# Shaping a minibinder against a Sphingomonas thioesterase

The target is an acyl-CoA thioesterase from Sphingomonas.

Target sequence: MIATAASPGAQQDDEGYLLTGLGVIHPWLCDAMGHLTTRFYTAFFDDASWHLFAELGYVEATARAEGWGWADVVTTTEYKGEIGAGGLIRVKSRIIAIGNSSLAAEHLLCERSSGAVCARMEAKTVCFDLVARRSRPLPDSIRAAATGMLPAAAA

Starting binder sequence: GKSATVYLRSAKNPDVKYEVTYDSDDDEIVVRWGGYTVEYDDIEKAKAYLSEISSEEAKINEFLSIVKELR

Computed backbone of the complex, before any changes:
């Protein structure tokens, strides 16, 4: 039922972030102290990465048929605040660097009502040739879409 | 490595300045502004991008001529 085509209104906020995740902090995502555990921060950020790449035009089945995919090179996570059972979160993401064969993205996991940043993840991901098993240049369409997300002349 | 740098003003916002560098060790043109980075290893693709974001064509062409000499 849900279409995967980008709506014309995939909207960046004033700082360039796209909404890439919504979540509920159910008790079973929490440790004994009642706070979201590290593994589920990672899960939210991983899901957000898929949504960000979809906004760039990435379709996994198409990329696989064409012989390329993504490989994470490095991720850095800063845990800035706890969030407990019953909490509501949003993840927002933006591209911050475009290399020949790589993209770097920033993801923020935020408490919905206050906007407080609970965690930040920066990730560098490379375009990978599945046949040759090495990095390869970004597909032209992906590079163009990522470049178009950057604030080229934003006030 | 040998290097070149040029600063280009944004065509859309004169308060924004792009730092554009080339270093022969990396053999890449790197555009930086406001915490963002874009890299090109193809001179023609870099020229197209630079011409889109800045109207300073003479400076762009001079910079790229230097890059071609350093390559």
């Amino acid at each position: 039922m849900i279409a995967t085509a980008a709506s014309p209104g995939a909207q960046q906020d004033d700082e360039g972030y796209l909404l890439t995740g919504l979540g509920v902090i159910h008790p079973w995502l929490c440790d004994a102290m009642g706070h979201l555990t590290t593994r589920f921060y990672t899960a939210f950020f991983d899901d957000a990465s898929w949504h960000l790449f979809a906004e760039l035009g990435y379709v996994e089945a198409t990329a696989r048929a064409e012989g390329w995919g993504w490989a994470d090179v490095v991720t850095t996570t800063e845990y800035k605040g706890e969030i407990g059972a019953g909490g509501l979160i949003r993840v927002k993401s933006r591209i911050i660097a475009i290399g020949n064969s790589s993209l770097a993205a920033e993801h923020l996991l935020c408490e919905r009502s206050s906007g407080a940043v609970c965690a930040r993840m920066e990730a560098k991901t490379v375009c990978f040739d599945l046949v040759a098993r090495r990095s390869r240049p970004l597909p032209d369409s992906i590079r163009a879409a990522a470049t178009g997300m950057l604030p080229a002349a934003a006030a | 490595g040998k290097s070149a740098t040029v600063y280009l003003r944004s065509a859309k916002n004169p308060d924004v300045k792009y730092e554009v560098t080339y270093d022969s060790d990396d053999d890449e043109i790197v555009v930086r502004w406001g915490g963002y980075t874009v890299e090109y290893d193809d001179i023609e693709k870099a020229k197209a991008y630079l011409s889109e974001i800045s109207s300073e064509e003479a400076k762009i062409n001079e910079f790229l001529s230097i890059v071609k000499e350093l390559r």

Every structure here, and every gain, loss or tie, is a computational estimate rather than a measurement.

## The paired strand and its flanking loops

The binder's Y36, on its fourth strand, hydrogen-bonds to target R94 and rests against I96, L150 and P151. Does Y36F favour binding or disfavour it? The prediction favours it, and this candidate becomes the incumbent, on which new candidates are built. F36 gives up the hydrogen bond and L150 but lies against target R94, I96 and P151. This largely nonpolar patch may prefer a ring without a hydroxyl.

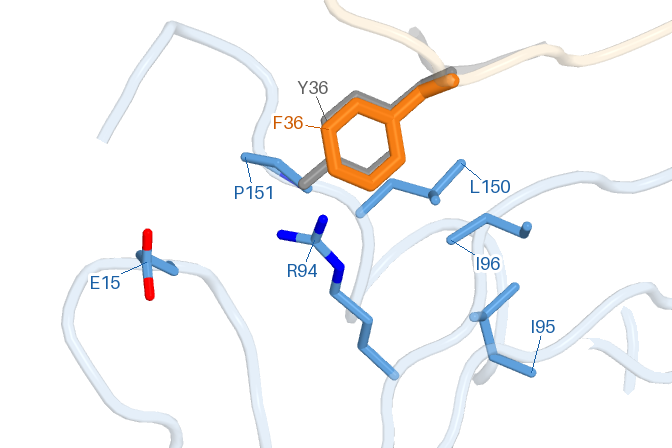
Y36F near target R94, I96, L150 and P151, with the old side chain gray, the new one orange and target residues blue. In every panel, a dashed line is a polar contact in that particular model; a bond that most other predictions lack is treated as absent in the text.

Further along the strand, binder Y40 leans on target R143. Would Y40E make a poorer binder? Yes, a far poorer one by prediction, with no reliable placement on the target. Glutamate beside arginine sounds attractive, but charge apparently cannot replace a broad aromatic face.

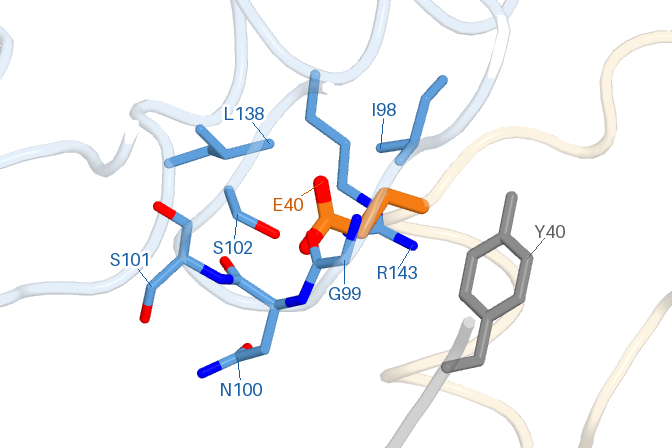
Y40E laid onto the incumbent's pose, near target I98, N100 and R143.

Binder D41, in the next loop, grazes target N100. Does D41Q improve, impair or maintain binding? It likely maintains it, so the incumbent stays. Q41 makes fuller contact with N100, but that contact seems to be worth little.

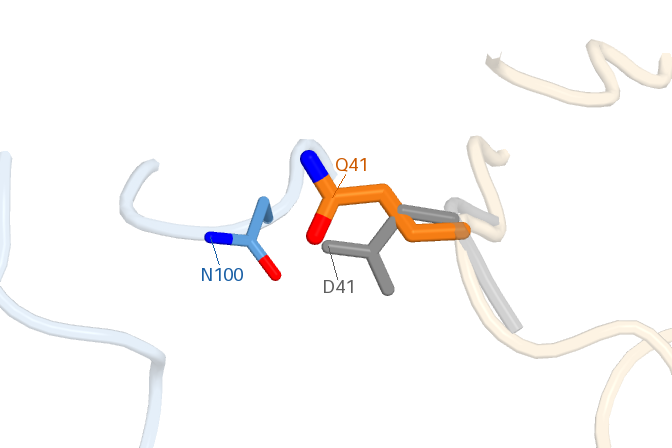
D41Q beside target N100.

Binder T37 forms backbone hydrogen bonds with target I96 and I98 and touches A97, while D41 still grazes N100. Is T37S+D41S a good idea or a bad one? A good one: predicted affinity rises, and both substitutions are kept. S37 preserves the backbone pairing without touching A97, and S41 has no lasting target contact. These contacts do not explain the gain, and neither substitution can claim it alone.

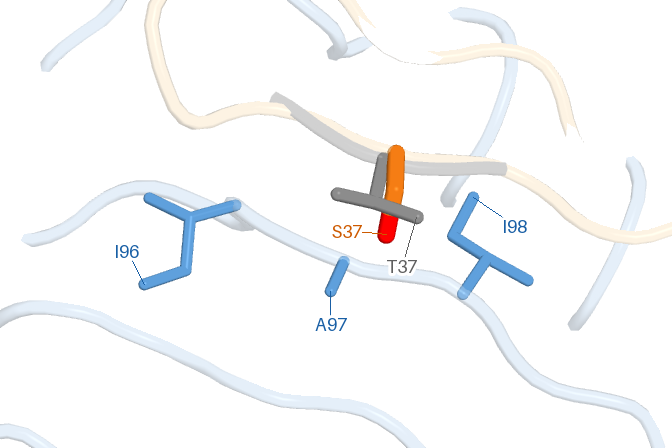
T37S beside target I96, A97 and I98.

Binder N13, in a loop, sits against A153 in the target's C-terminal tail. Should we prioritize N13M? No, predicted binding falls. Methionine only brushes A153, so the shorter, polar asparagine may suit this loop better.

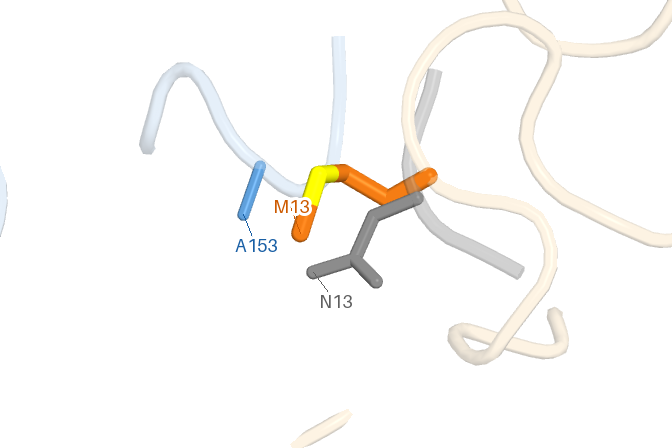
N13M beside target A153.

## The aromatic patch and the helix

Binder F36 lies against target R94, I96 and P151, while E52, on the binder's helix, has no persistent target contact. Does F36Y+E52I favour binding or disfavour it? The prediction strongly disfavours it. Y36 recovers its bond to R94 and its contact with L150, and I52 stays unengaged. Tyrosine has already fared worse than phenylalanine here, so it probably contributes, but the share of E52I is unknown.

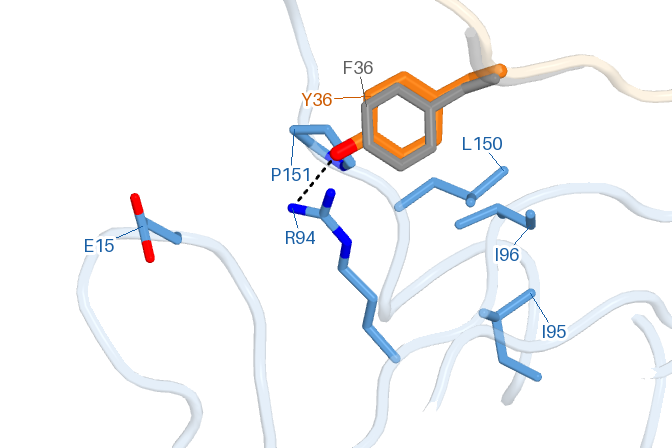
F36Y near target R94, I96, L150 and P151.

Binder Y18, on the second strand, skims target A152 and A153, while F36 occupies its patch around I96. Suppose Y18W+F36W were present: would the binder be poorer? Yes, much poorer in the model, which finds no convincing complex. Tryptophan may be too bulky at either site or both.

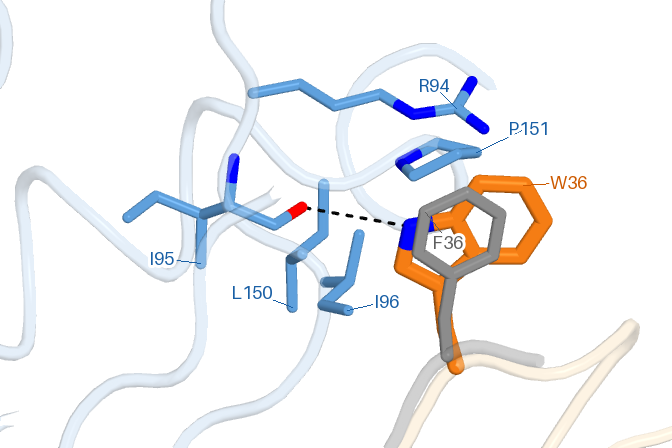
F36W near target R94, I96, L150 and P151.

On the binder's helix, K45 just reaches target D140. Does K45I improve, impair or maintain binding? It is predicted to impair it severely. I45 holds no regular contact with the target. Opposite charges attract without close packing, which may explain why removing so light a contact costs so much.

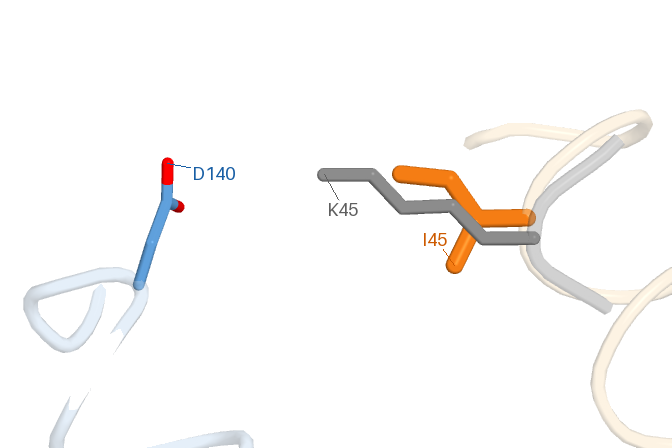
K45I near target D140.

Binder loop residue S10 brushes target A153, and S37 pairs with the backbone of I96 and I98. Is S10W+S37M a good idea or a bad one? A bad one, as predicted binding drops. Yet W10 settles against target A152 and A153, and M37 keeps the pairing while adding A97. The contacts leave the loss unexplained: touching more of the target is no guarantee of improvement.

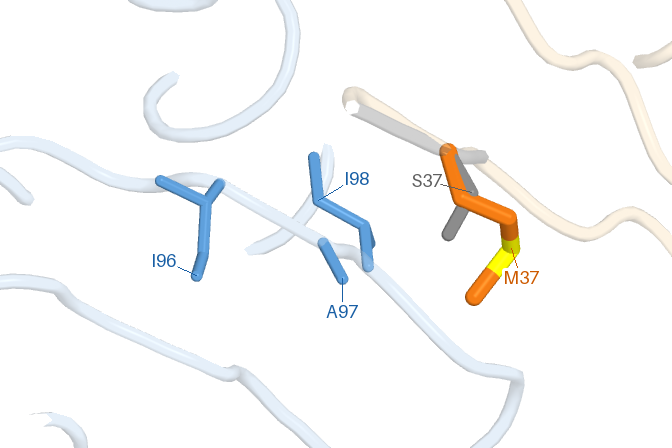
S37M beside target I96, A97 and I98.

Binder G35, in the loop before the fourth strand, lightly meets target I96, and Y40 rests on R143. Should G35V+Y40Q get priority? No, predicted binding falls sharply, and no trustworthy arrangement emerges. Losing the ring at position 40 echoes Y40E, though valine might also strain a turn that relies on glycine's flexibility.

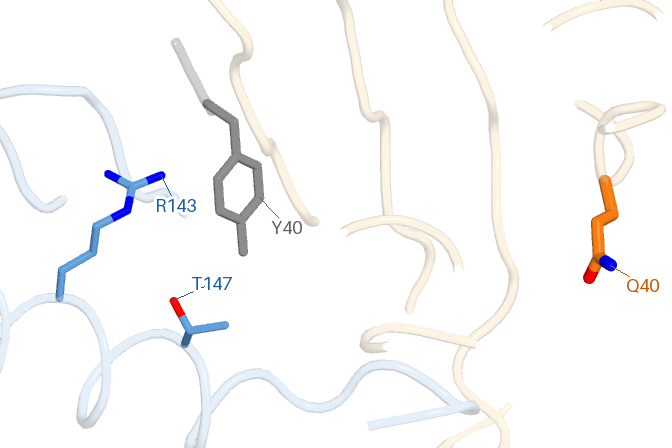
Y40Q laid onto the incumbent's pose, near target R143 and T147.

With binder G35 at the fringe of target I96, and F36 against R94, I96 and P151, does G35S+F36L favour binding or disfavour it? It heavily disfavours modelled binding. S35 only skims R94 and I96, while L36 keeps I96 and P151 but loses R94. Leucine may lack the ring's reach, or the loop may need glycine; this pair cannot tell us which.

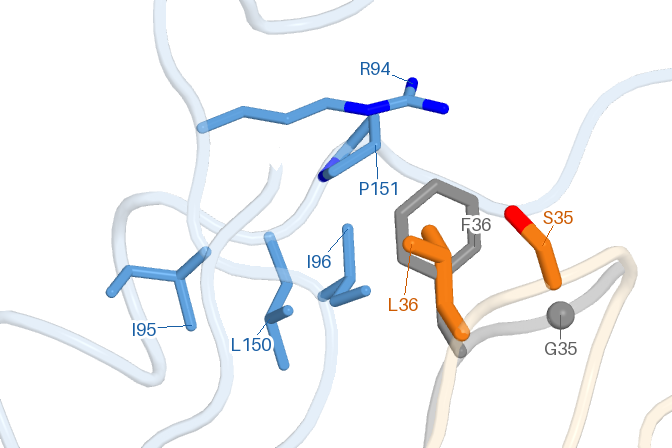
G35S+F36L near target R94, I96, L150 and P151.

## The target's tail

Binder V16, in a loop, rests against target A153. Would V16A make a poorer binder? No, a far better one by prediction, and it becomes the incumbent. A16 contacts both A153 and A154. Binder Y18 gains a hydrogen bond to the backbone of A153, and both Y18 and W33 now press against that residue. The smaller side chain plausibly lets the tail nestle closer to these rings.

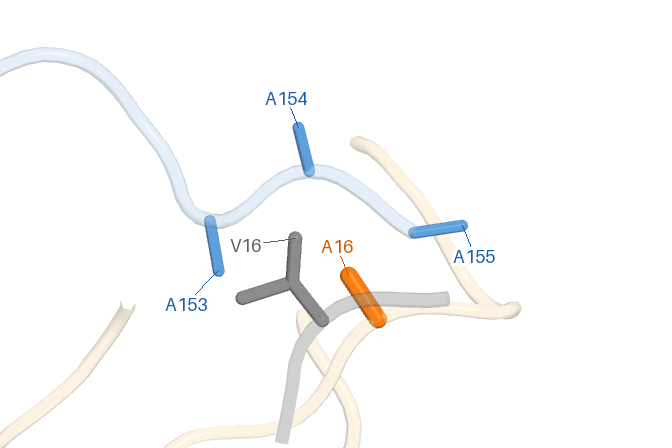
V16A beside target A153, A154 and A155.

Nearby, binder S10 still has only glancing contact with target A153. Does S10A improve, impair or maintain binding? It is expected to maintain it, and the incumbent stays. A10 touches A153 just as lightly, while binder N13 loses a hydrogen bond to that residue's backbone. Neither this bond nor the serine hydroxyl seems essential.

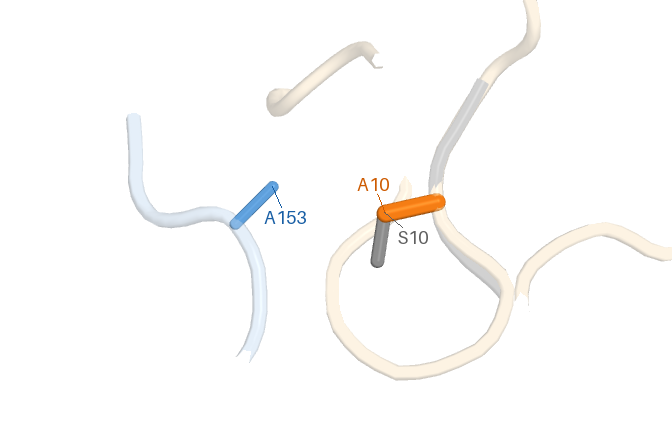
S10A beside target A153.

## The binder's sheet

Binder E39 pairs its backbone with target I98, touches G99 and makes a backbone hydrogen bond to R143, where Y40 also rests. Is E39Q+Y40P a good idea or a bad one? A very bad one for predicted binding, with no dependable bound structure. Proline removes the aromatic ring and fits strands poorly, making it the likelier culprit, although E39Q is not tested alone.

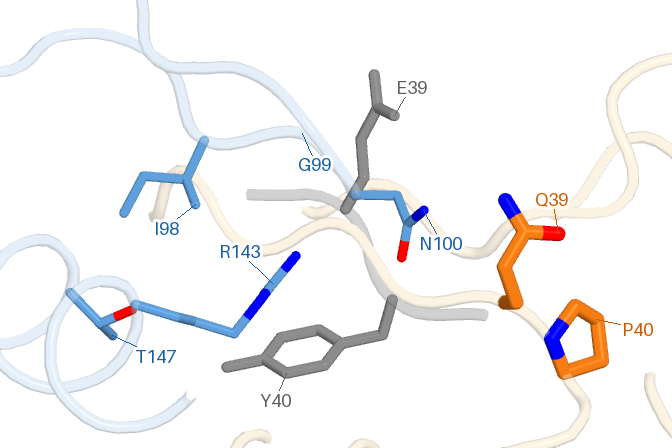
E39Q+Y40P laid onto the incumbent's pose, near target I98, G99 and R143.

In the middle of the paired strand, binder V38 sits against target I98. Should we prioritize V38F? No, computed binding falls steeply, and the binder's placement becomes uncertain. Valine suits a strand well, and a large ring here probably lacks room and disturbs the backbone pairing on either side.

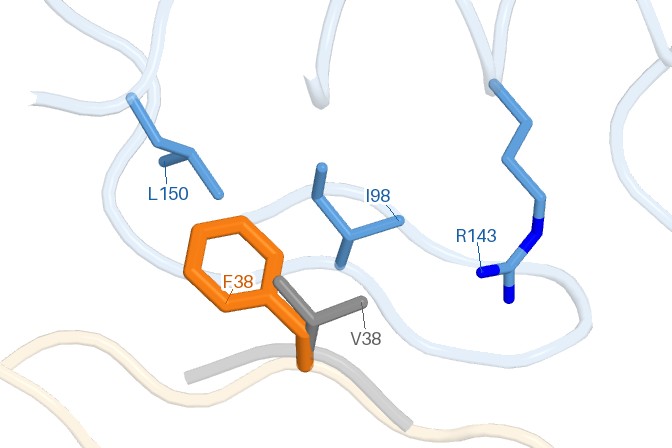
V38F laid onto the incumbent's pose, near target I98, R143 and L150.

Binder W33, on the third strand, contacts target L150 and A153 and hydrogen-bonds to the backbone of P151. Does W33V favour binding or disfavour it? The prediction disfavours it by a wide margin. V33 meets only target A154, while binder A16 loses A154 and Y18 no longer presses against A153. The indole seems to organize the tail, offering a surface and a hydrogen-bond donor that valine cannot match.

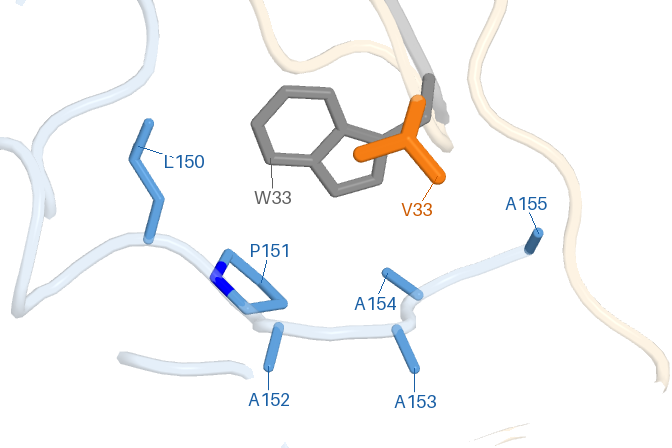
W33V beside the target's tail, L150 to A155.

Binder S37 joins target I96 and I98 through backbone hydrogen bonds. Suppose S37D were present: would the binder be poorer? Yes, far poorer as computed, with no credible docked position. Aspartate is a weak strand former and would bring a charge near the nonpolar target I96 and A97; either effect could upset the pairing.

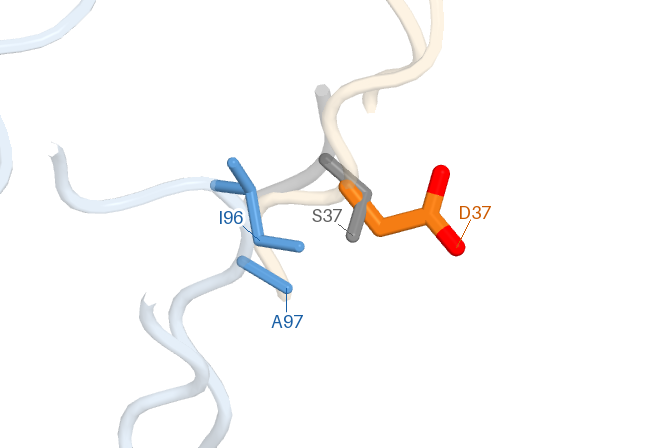
S37D laid onto the incumbent's pose, near target I96 and A97.

## The whole interface

The best design carries V16A+Y36F+T37S+D41S. It is predicted to bind far better than the starting design, and its interface is modelled with confidence.

Final binder sequence: GKSATVYLRSAKNPDAKYEVTYDSDDDEIVVRWGGFSVEYSDIEKAKAYLSEISSEEAKINEFLSIVKELR

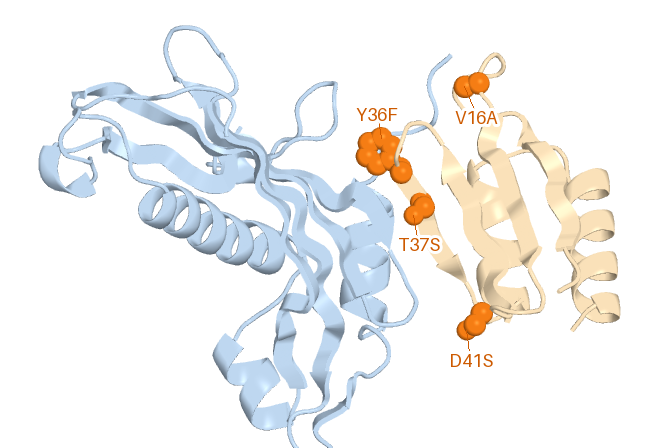
The final complex, with the target pale blue, the binder pale orange and side chains that differ from the start as orange spheres.

What, then, does this target want? The predictions favour a binder strand whose positions 37 and 39 pair with the backbone of target I96 and I98, with serine a suitable choice at 37 and compact valine at 38. Aromatic rings flank this pairing: binder F36 against target R94, I96 and P151, and binder Y40 against R143. From the binder's helix, K45 forms a salt bridge with target D140 in the final model, and Y49, never varied, rests on T147.

At the target's tail, the predictions favour a small alanine at binder position 16, alongside W33 and Y18, which supply both broad surfaces and hydrogen bonds to the tail's backbone.

They argue against methionine at binder position 13, aspartate at 37, a bulky ring at 38, shrinking W33, losing the ring at 40 and trading the positive charge at 45 for a nonpolar side chain. Replacing G35, or putting leucine or tryptophan at 36, also looks risky, though that evidence comes only from paired substitutions.